Q: What is the starting design, and how does it sit? The target is a bacterial Bro-N domain-containing protein, possibly just one domain of it, and the binder is a nanobody.

Target sequence: MDTHLAVFEGKQIRKLMHHGEWWFSVTDICTVLTESPDGGAYWRKLKQRLLEEGSQVVTFCHGLKLEASDGKKYETDCANTEGVFRIIQSIP

Starting nanobody: QVQLVESGGGLVQAGGSLRLSCAASGFTYSILYRAWYRQAPGKEREWVAAIISVIDSTKYADSVKGRFTISRDNAKNTVYLQMNSLKPEDTAVYYCYVKQGGKYWGQGTQVTVSA

Folding the sequences together gives this model.
Amino acid sequence: MDTHLAVFEGKQIRKLMHHGEWWFSVTDICTVLTESPDGGAYWRKLKQRLLEEGSQVVTFCHGLKLEASDGKKYETDCANTEGVFRIIQSIP
Amino acid sequence: QVQLVESGGGLVQAGGSLRLSCAASGFTYSILYRAWYRQAPGKEREWVAAIISVIDSTKYADSVKGRFTISRDNAKNTVYLQMNSLKPEDTAVYYCYVKQGGKYWGQGTQVTVSA
Repeated sequence: MDTHLAVFEGKQIRKLMHHGEWWFSVTDICTVLTESPDGGAYWRKLKQRLLEEGSQVVTFCHGLKLEASDGKKYETDCANTEGVFRIIQSIP
Repeated sequence: QVQLVESGGGLVQAGGSLRLSCAASGFTYSILYRAWYRQAPGKEREWVAAIISVIDSTKYADSVKGRFTISRDNAKNTVYLQMNSLKPEDTAVYYCYVKQGGKYWGQGTQVTVSA
């Protein structure tokens, strides 16, 4: 399935329709929310902390292939709407 | 510099309605996550509702589903909470919350629902 964009005031979050619902790139969410130039690095550190703490939040993530800026598709942690709310609530 | 200003609280009879507003100012970036929390006397602050602008999605606590509606006006940088079918159990101080580059709280607005 093709990668789509949710656009918010000049910011972009990749999304994919998967099993009848939208799934959103977790790294893109992190970039926009934390105002970080590298949301991937931010998410890796956050994910590690959540796993070490025994949090259930990471169970809402699923690796899905999304198109990157080079036009190629890479497996990327994605979350549905519920997962996005949980991840945002977990950001310190 | 960053400010969140709530308004619209007051005294209302059970079954009535109120609309809360939260105006945000001083943010450099567009706000992704806005929420309402509430705190009743002697209880912990609890999450009520949230809106994520970029995915255009809302979520509600079970205790308010079907009665409360969160919405936004981007031109005014304002989020609203429409509270219908109010119950005495909804009595609390309601706080606006923003997560964008950090965590920000308003000072709160009192909602009192009389029997």

A: All structures and binding effects here are estimates from structure prediction, not measurements. Numbering runs sequentially along each chain and follows no antibody scheme.

The nanobody uses all three of its binding loops. CDR1 reaches from the target's F8 and E9 to L33, E35 and the helix bearing F85, I88 and Q89. CDR2 covers nonpolar side chains on that helix and on the target's strands, including F8, I13 and F24, while its K59 forms a salt bridge with target E82. CDR3 hydrogen-bonds to the target's backbone at V32, L33, I88 and I91.

Q: Binder Y29, in CDR1, rests against target E35. What does Y29W do?

A: It is predicted to be deleterious. Tryptophan still touches E35, but binder K99 loses contact with target L33. A larger ring probably offers little to this charged patch.

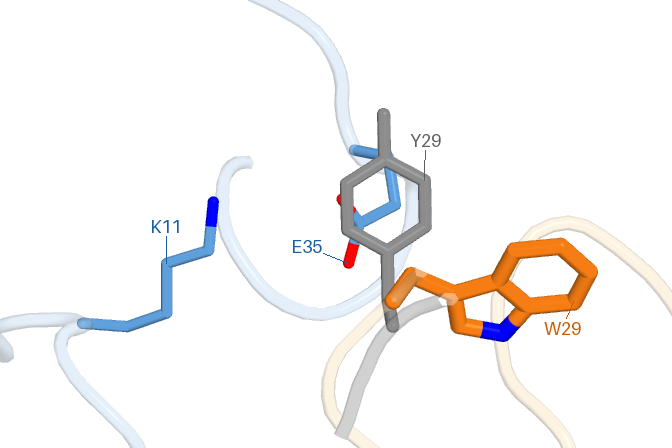
Y29W beside target K11 and E35, with the old side chain gray, the new one orange and target residues blue. Here and below, any dashes link polar atoms that lie close in one sampled model; a bond that most other predictions lack is treated as absent in the text.

Q: Binder S53, in CDR2, lies against target F8. How does S53A fare?

A: The predicted effect is neutral. Alanine keeps that contact, and binder N74 also reaches F8, so the serine hydroxyl seems dispensable. The starting design remains the current lead.

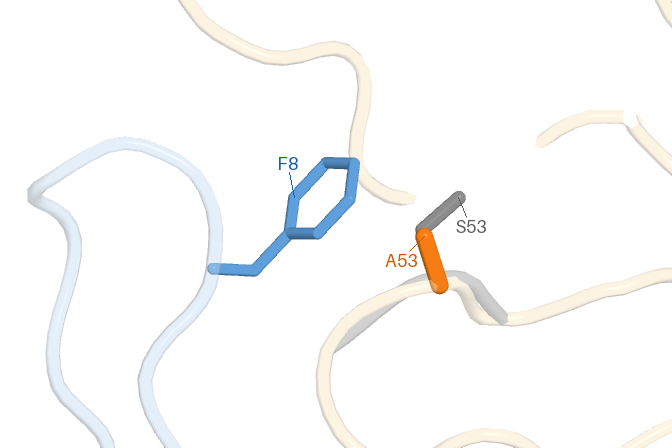
S53A next to target F8.

Q: What about Y29S, replacing the tyrosine that leans on target E35?

A: This design is predicted to bind more tightly and becomes the current lead. Serine hydrogen-bonds to E35. A polar partner likely suits the carboxylate better than an aromatic ring lying against it.

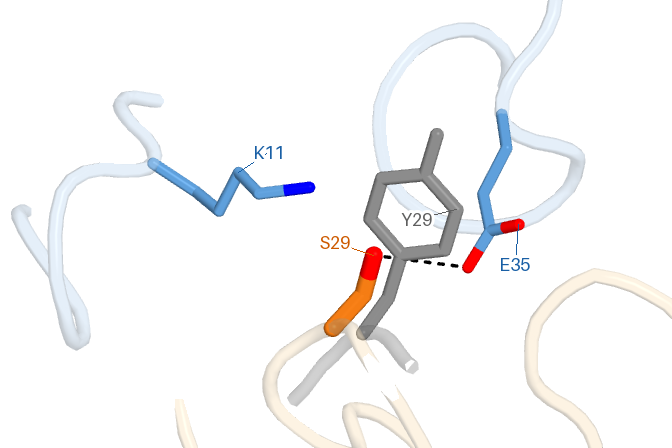
Y29S with target K11 and E35.

Q: In CDR3, binder K99 touches target L33 and I91 and hydrogen-bonds to the backbone of I88 and I91. What happens with K99W?

A: The substitution is predicted to destabilize the complex. Tryptophan contacts L33, T34 and I91 but makes neither backbone bond. Its broad, rigid ring may fit poorly where a flexible chain lay.

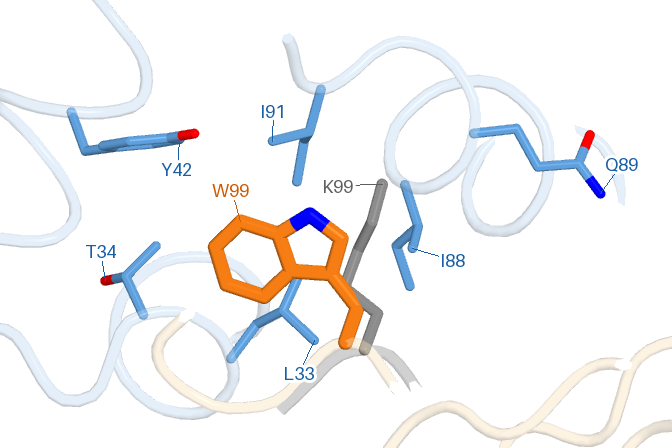
K99W among target L33, T34, I88 and I91.

Q: Binder I31, in CDR1, only grazes target F8. What comes of I31Y?

A: The predicted effect is strongly negative. Tyrosine finds no stable target contact, and neighboring binder S30 loses its hydrogen bond to target E9. The contacts hardly explain so large an effect; perhaps isoleucine supports the loop's shape.

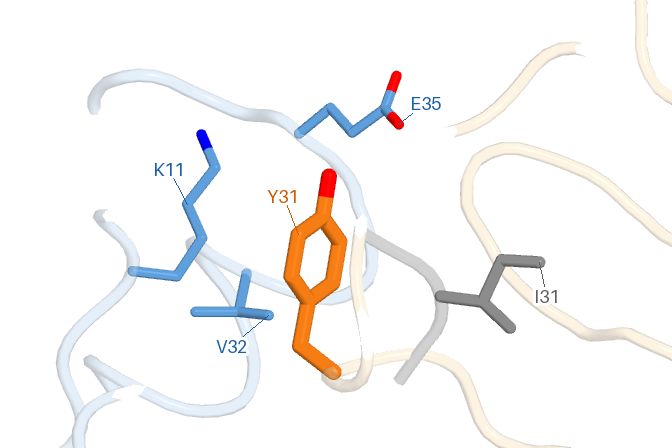
I31Y near target K11, V32 and E35, with the old binder overlaid on the new pose.

Q: The current lead's S29 hydrogen-bonds to target E35. How does S29E compare?

A: It is predicted to be neutral, so serine stays. Glutamate touches target K11 and E35 and forms a salt bridge with K11. That attraction may be offset by losing the hydrogen bond and placing a negative charge near E35.

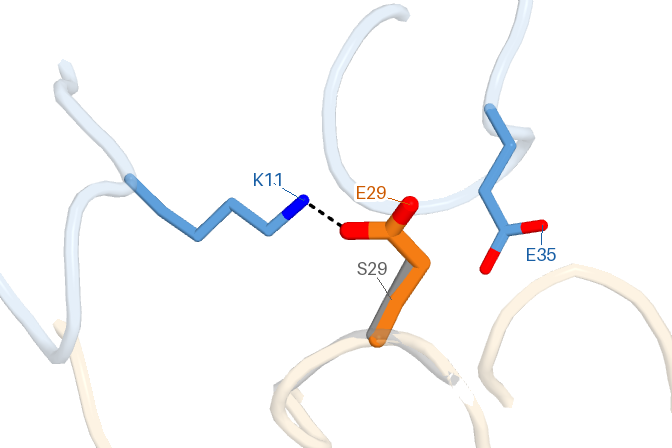
S29E alongside target K11 and E35.

Q: And S53E, at the CDR2 serine beside target F8?

A: That design is predicted to bind much more weakly. Glutamate still touches F8, but contacts shift around it: binder V54 loses target A6, and binder A50 and S57 lose target F85, which binder W47 now meets. Since alanine is tolerated, the likely problem is a longer, charged side chain in a snug nonpolar spot.

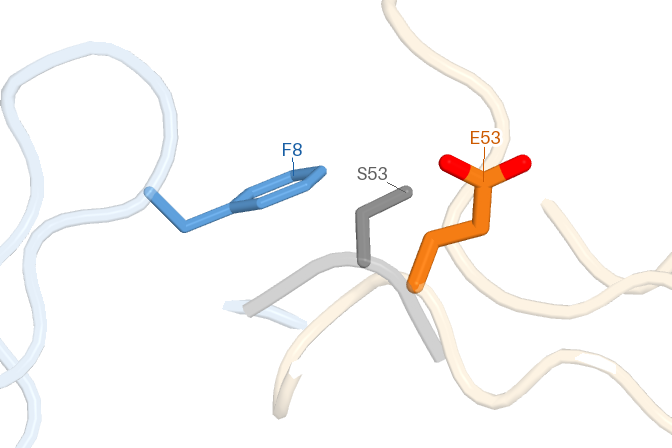
S53E against target F8.

Q: Binder G101, in CDR3, makes a backbone-to-backbone hydrogen bond with target L33. What does G101L bring?

A: It is predicted to be strongly deleterious. Leucine touches target T34, but the L33 bond disappears, as does the one from binder K99 to the backbone of target I88. Having no side chain probably lets glycine bring the two backbones close.

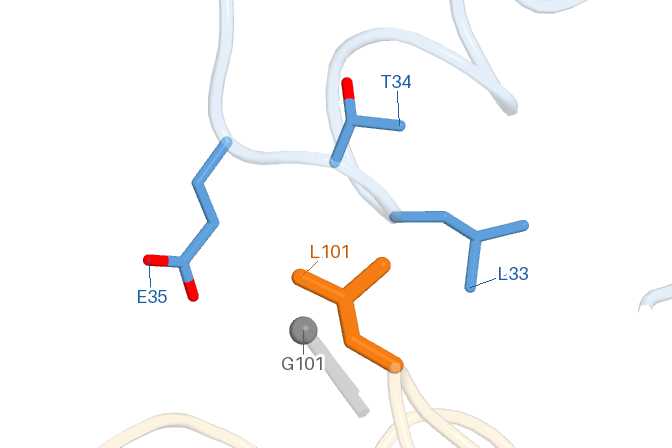
G101L by target L33, T34 and E35.

Q: Binder V54, in CDR2, sits against target A6, F8 and I13. What is the outcome of V54I?

A: It is predicted to stabilize the complex and joins Y29S in the current lead. Isoleucine keeps those contacts and adds target K11 and Q12, while binder L32 trades target L33 for K11. The extra carbon plausibly fills spare room along the strands.

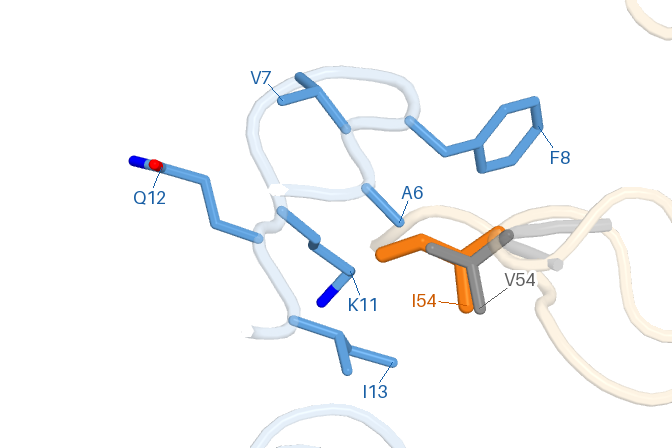
V54I against target A6, F8, K11, Q12 and I13.

Q: Binder L32, in CDR1, now touches target F8, K11 and V32. What about L32V?

A: The predicted effect is positive, and the substitution is carried forward. The new valine contacts target K11 and L33, and binder S29 gains a hydrogen bond to K11. A shorter nonpolar side chain may let CDR1 settle more comfortably.

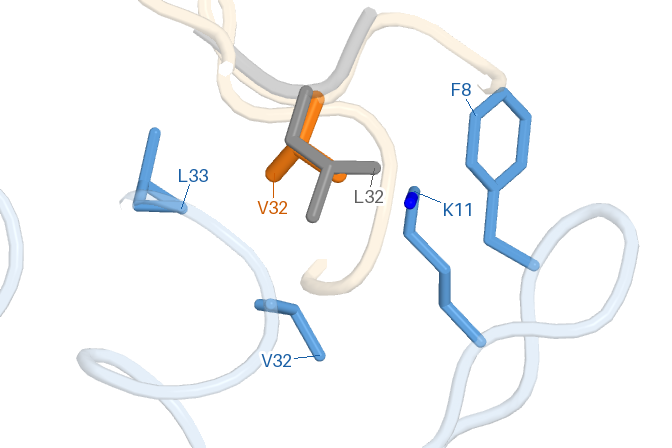
Binder L32V amid target F8, K11, V32 and L33.

Q: Binder I52, in CDR2, rests on target F85 and I88. How does I52F do?

A: The design is predicted to bind more weakly. Phenylalanine additionally reaches target I13, L33 and V84, but the salt bridge from binder K59 to target E82 is lost, along with binder K99's bond to the I88 backbone. The ring may gain its contacts by displacing other parts of the interface.

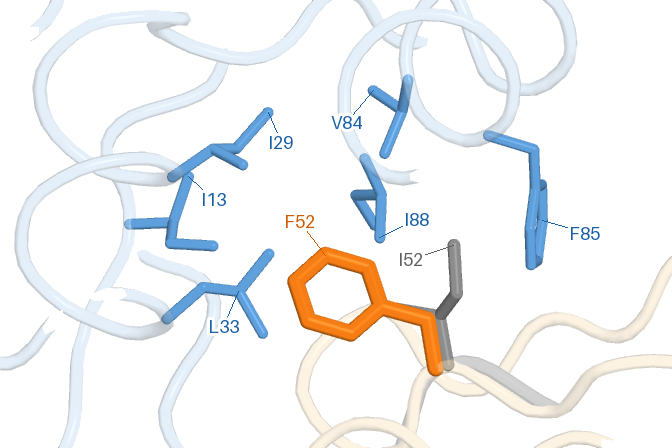
I52F among target I13, L33, V84, F85 and I88.

Q: In CDR1, binder S30 touches target F8 and E9 and hydrogen-bonds to the E9 backbone. What follows from S30A?

A: The prediction is essentially no change, and serine is retained. Alanine loses the bond but touches F8, E9 and K11. Either the bond contributes little or the added contact compensates.

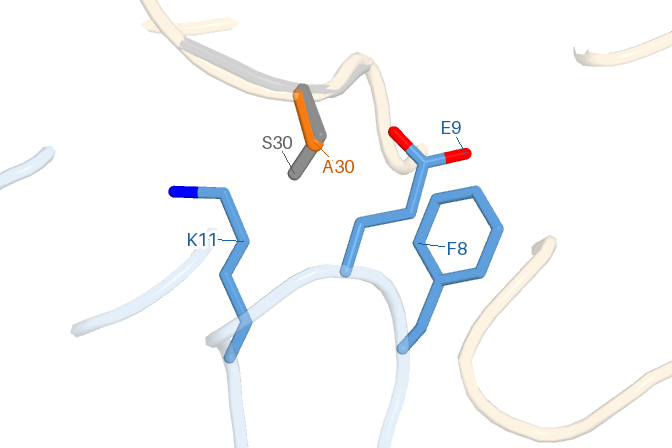
S30A with target F8, E9 and K11.

Q: Binder Y33, also in CDR1, lies against target F85 and I88. What does Y33M do?

A: It is predicted to be deleterious. Methionine touches the same residues, but the nanobody shifts, and binder S29 loses its hydrogen bonds to target K11 and E35. The rigid tyrosine ring may help set how the binder sits on this helix.

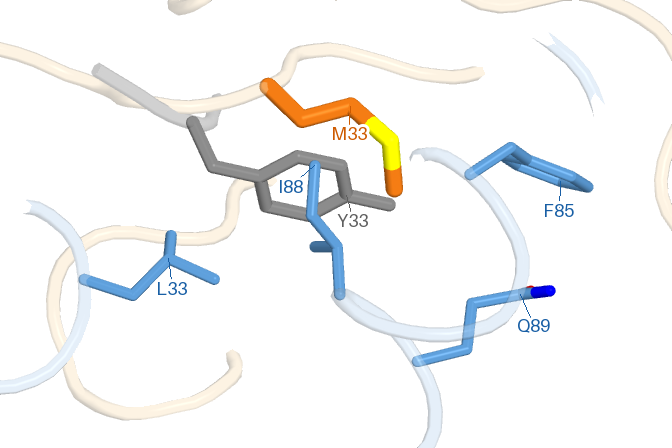
Y33M facing target L33, F85, I88 and Q89.

Q: Binder Q100, in CDR3, hydrogen-bonds to target E35 and the backbone of target V32. What happens with Q100I?

A: The predicted effect is negative. Isoleucine only brushes target K11, L33 and E35, and binder K103 loses target P92. A nonpolar side chain cannot replace the amide's hydrogen bonds, which probably accounts for the loss.

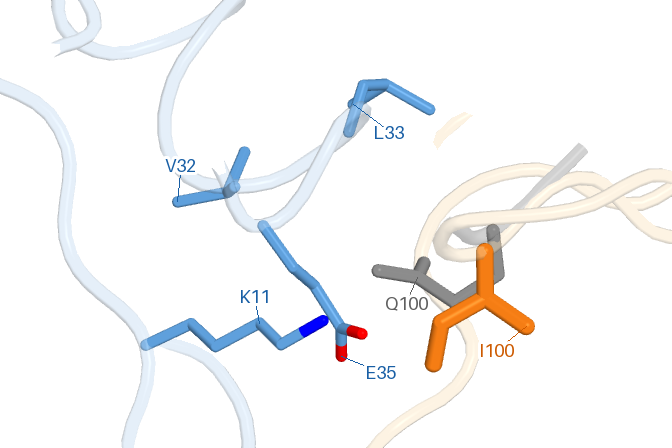
Q100I near target K11, V32, L33 and E35.

Q: Binder K99 still touches target L33 and I91 and bonds to the backbone of I88 and I91. How about K99L?

A: It is predicted to be neutral, and lysine stays. Leucine keeps the nonpolar contacts without the hydrogen bonds, while binder K103 picks up a bond to the I91 backbone. The charge thus seems optional, and tryptophan's trouble is more likely its bulk.

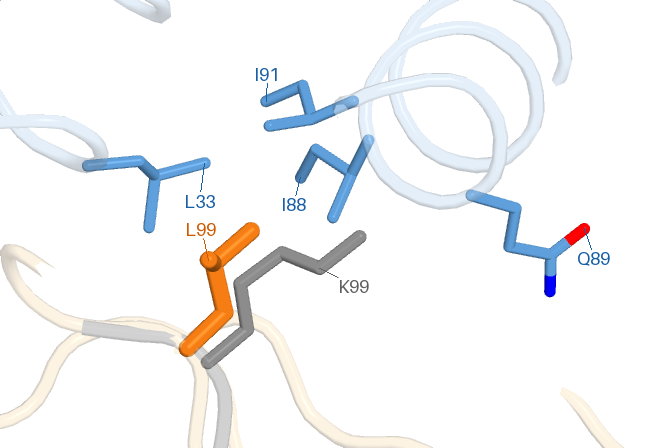
K99L beside target L33, I88, Q89 and I91.

Q: What does Q100R do to the glutamine's bonds with target E35 and the target V32 backbone?

A: It is predicted to destabilize the complex greatly. Arginine forms a salt bridge with E35 but drops the backbone bond. The nanobody also moves, and binder S29 and V32 lose their links to target K11. As with isoleucine, the result suggests that glutamine's length and bonding pattern matter; a complementary charge appears insufficient.

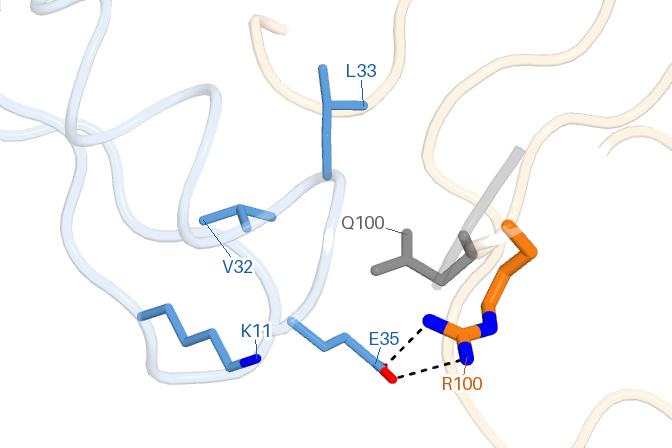
Q100R with target K11, V32, L33 and E35.

Q: Binder A50, in CDR2, touches target F85. What is the effect of A50V?

A: This design is predicted to bind more weakly. Valine keeps F85 and binder W47 gains it, but binder S57 loses it, and binder K99 loses its bond to the target I88 backbone. Even modest added bulk may disturb the fit around F85.

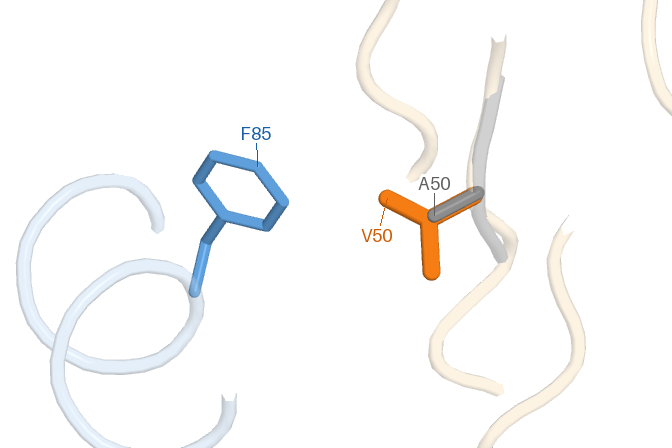
A50V against target F85.

Q: Binder I54 covers target A6, F8, K11, Q12 and I13. How does I54N fare?

A: The substitution is predicted to be deleterious. Asparagine hydrogen-bonds to the backbone of A6 and K11 and still touches F8 and I13, while binder I55 loses target V84. The new bonds probably fail to repay the burial of a polar group where valine and isoleucine give nonpolar cover.

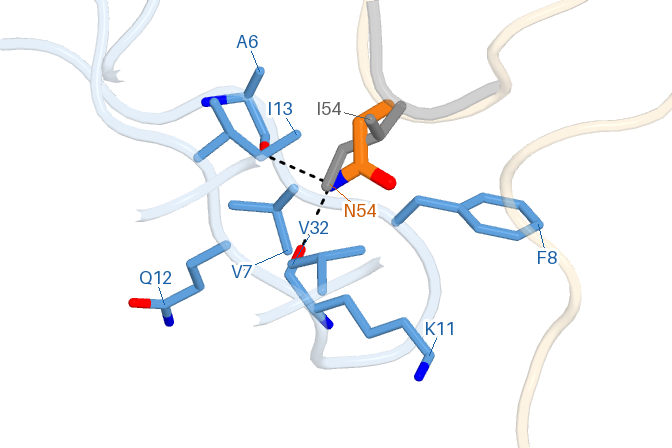
I54N by target A6, F8, K11, Q12 and I13.

Q: And Y33V, at the tyrosine lying against target F85 and I88?

A: The predicted effect is strongly negative. Valine keeps both contacts, yet the binder shifts and its S29 again loses the bonds to target K11 and E35. Valine fares worse than methionine, suggesting that this position needs reach and bulk as well as nonpolar character.

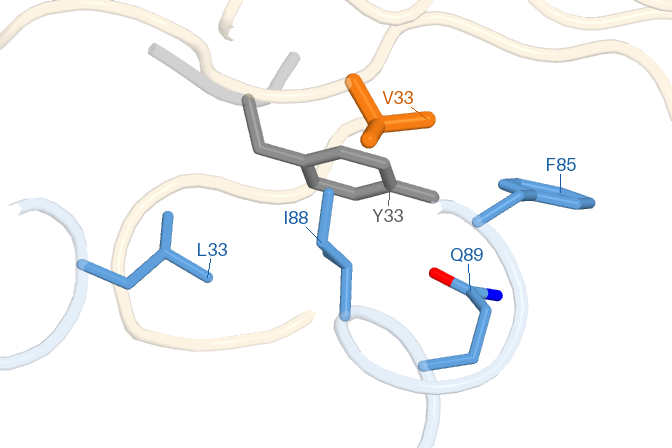
Y33V opposite target L33, F85, I88 and Q89.

Q: Which design comes out best overall?

A: The one carrying Y29S+L32V+V54I. It is predicted to bind much more tightly than the starting nanobody, and its interface is modelled with confidence.

Final sequence: QVQLVESGGGLVQAGGSLRLSCAASGFTSSIVYRAWYRQAPGKEREWVAAIISIIDSTKYADSVKGRFTISRDNAKNTVYLQMNSLKPEDTAVYYCYVKQGGKYWGQGTQVTVSA

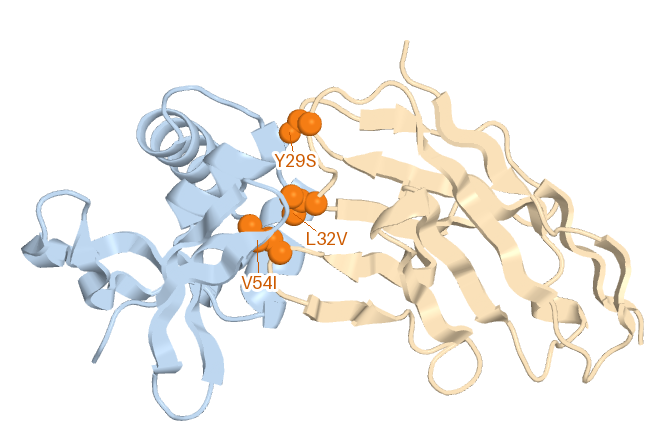
The whole final complex, with the target pale blue, the binder pale orange and the side chains that differ from the start as orange spheres.

Q: What does this target want from a binder?

A: The predictions favor closely fitted nonpolar side chains over its hydrophobic surface. Against target F85 and I88, that means tyrosine at binder position 33 and isoleucine at 52, with a small alanine at 50 beside F85. Near target F8, they favor isoleucine at 54 and serine or alanine at 30 and 53. Valine at binder position 32 suits target K11 and L33.

Around target E35, they favor polar partners: serine or glutamate at binder position 29, and glutamine at 100, which also bonds to the target's backbone. Glycine at 101 preserves the backbone bond to target L33, while 99 accepts lysine or leucine. Binder I55 against target F24 and V84, and the salt bridge from binder K59 to target E82, persist in the final design, though neither residue is varied.

The predictions disfavor aromatic rings at binder positions 29, 31, 52 and 99, added bulk at 50 or 101, smaller side chains at 33, glutamate at 53, asparagine at 54, and isoleucine or arginine at 100. Extra contacts or a new salt bridge tend to bring no predicted gain when they come at the cost of the surrounding fit.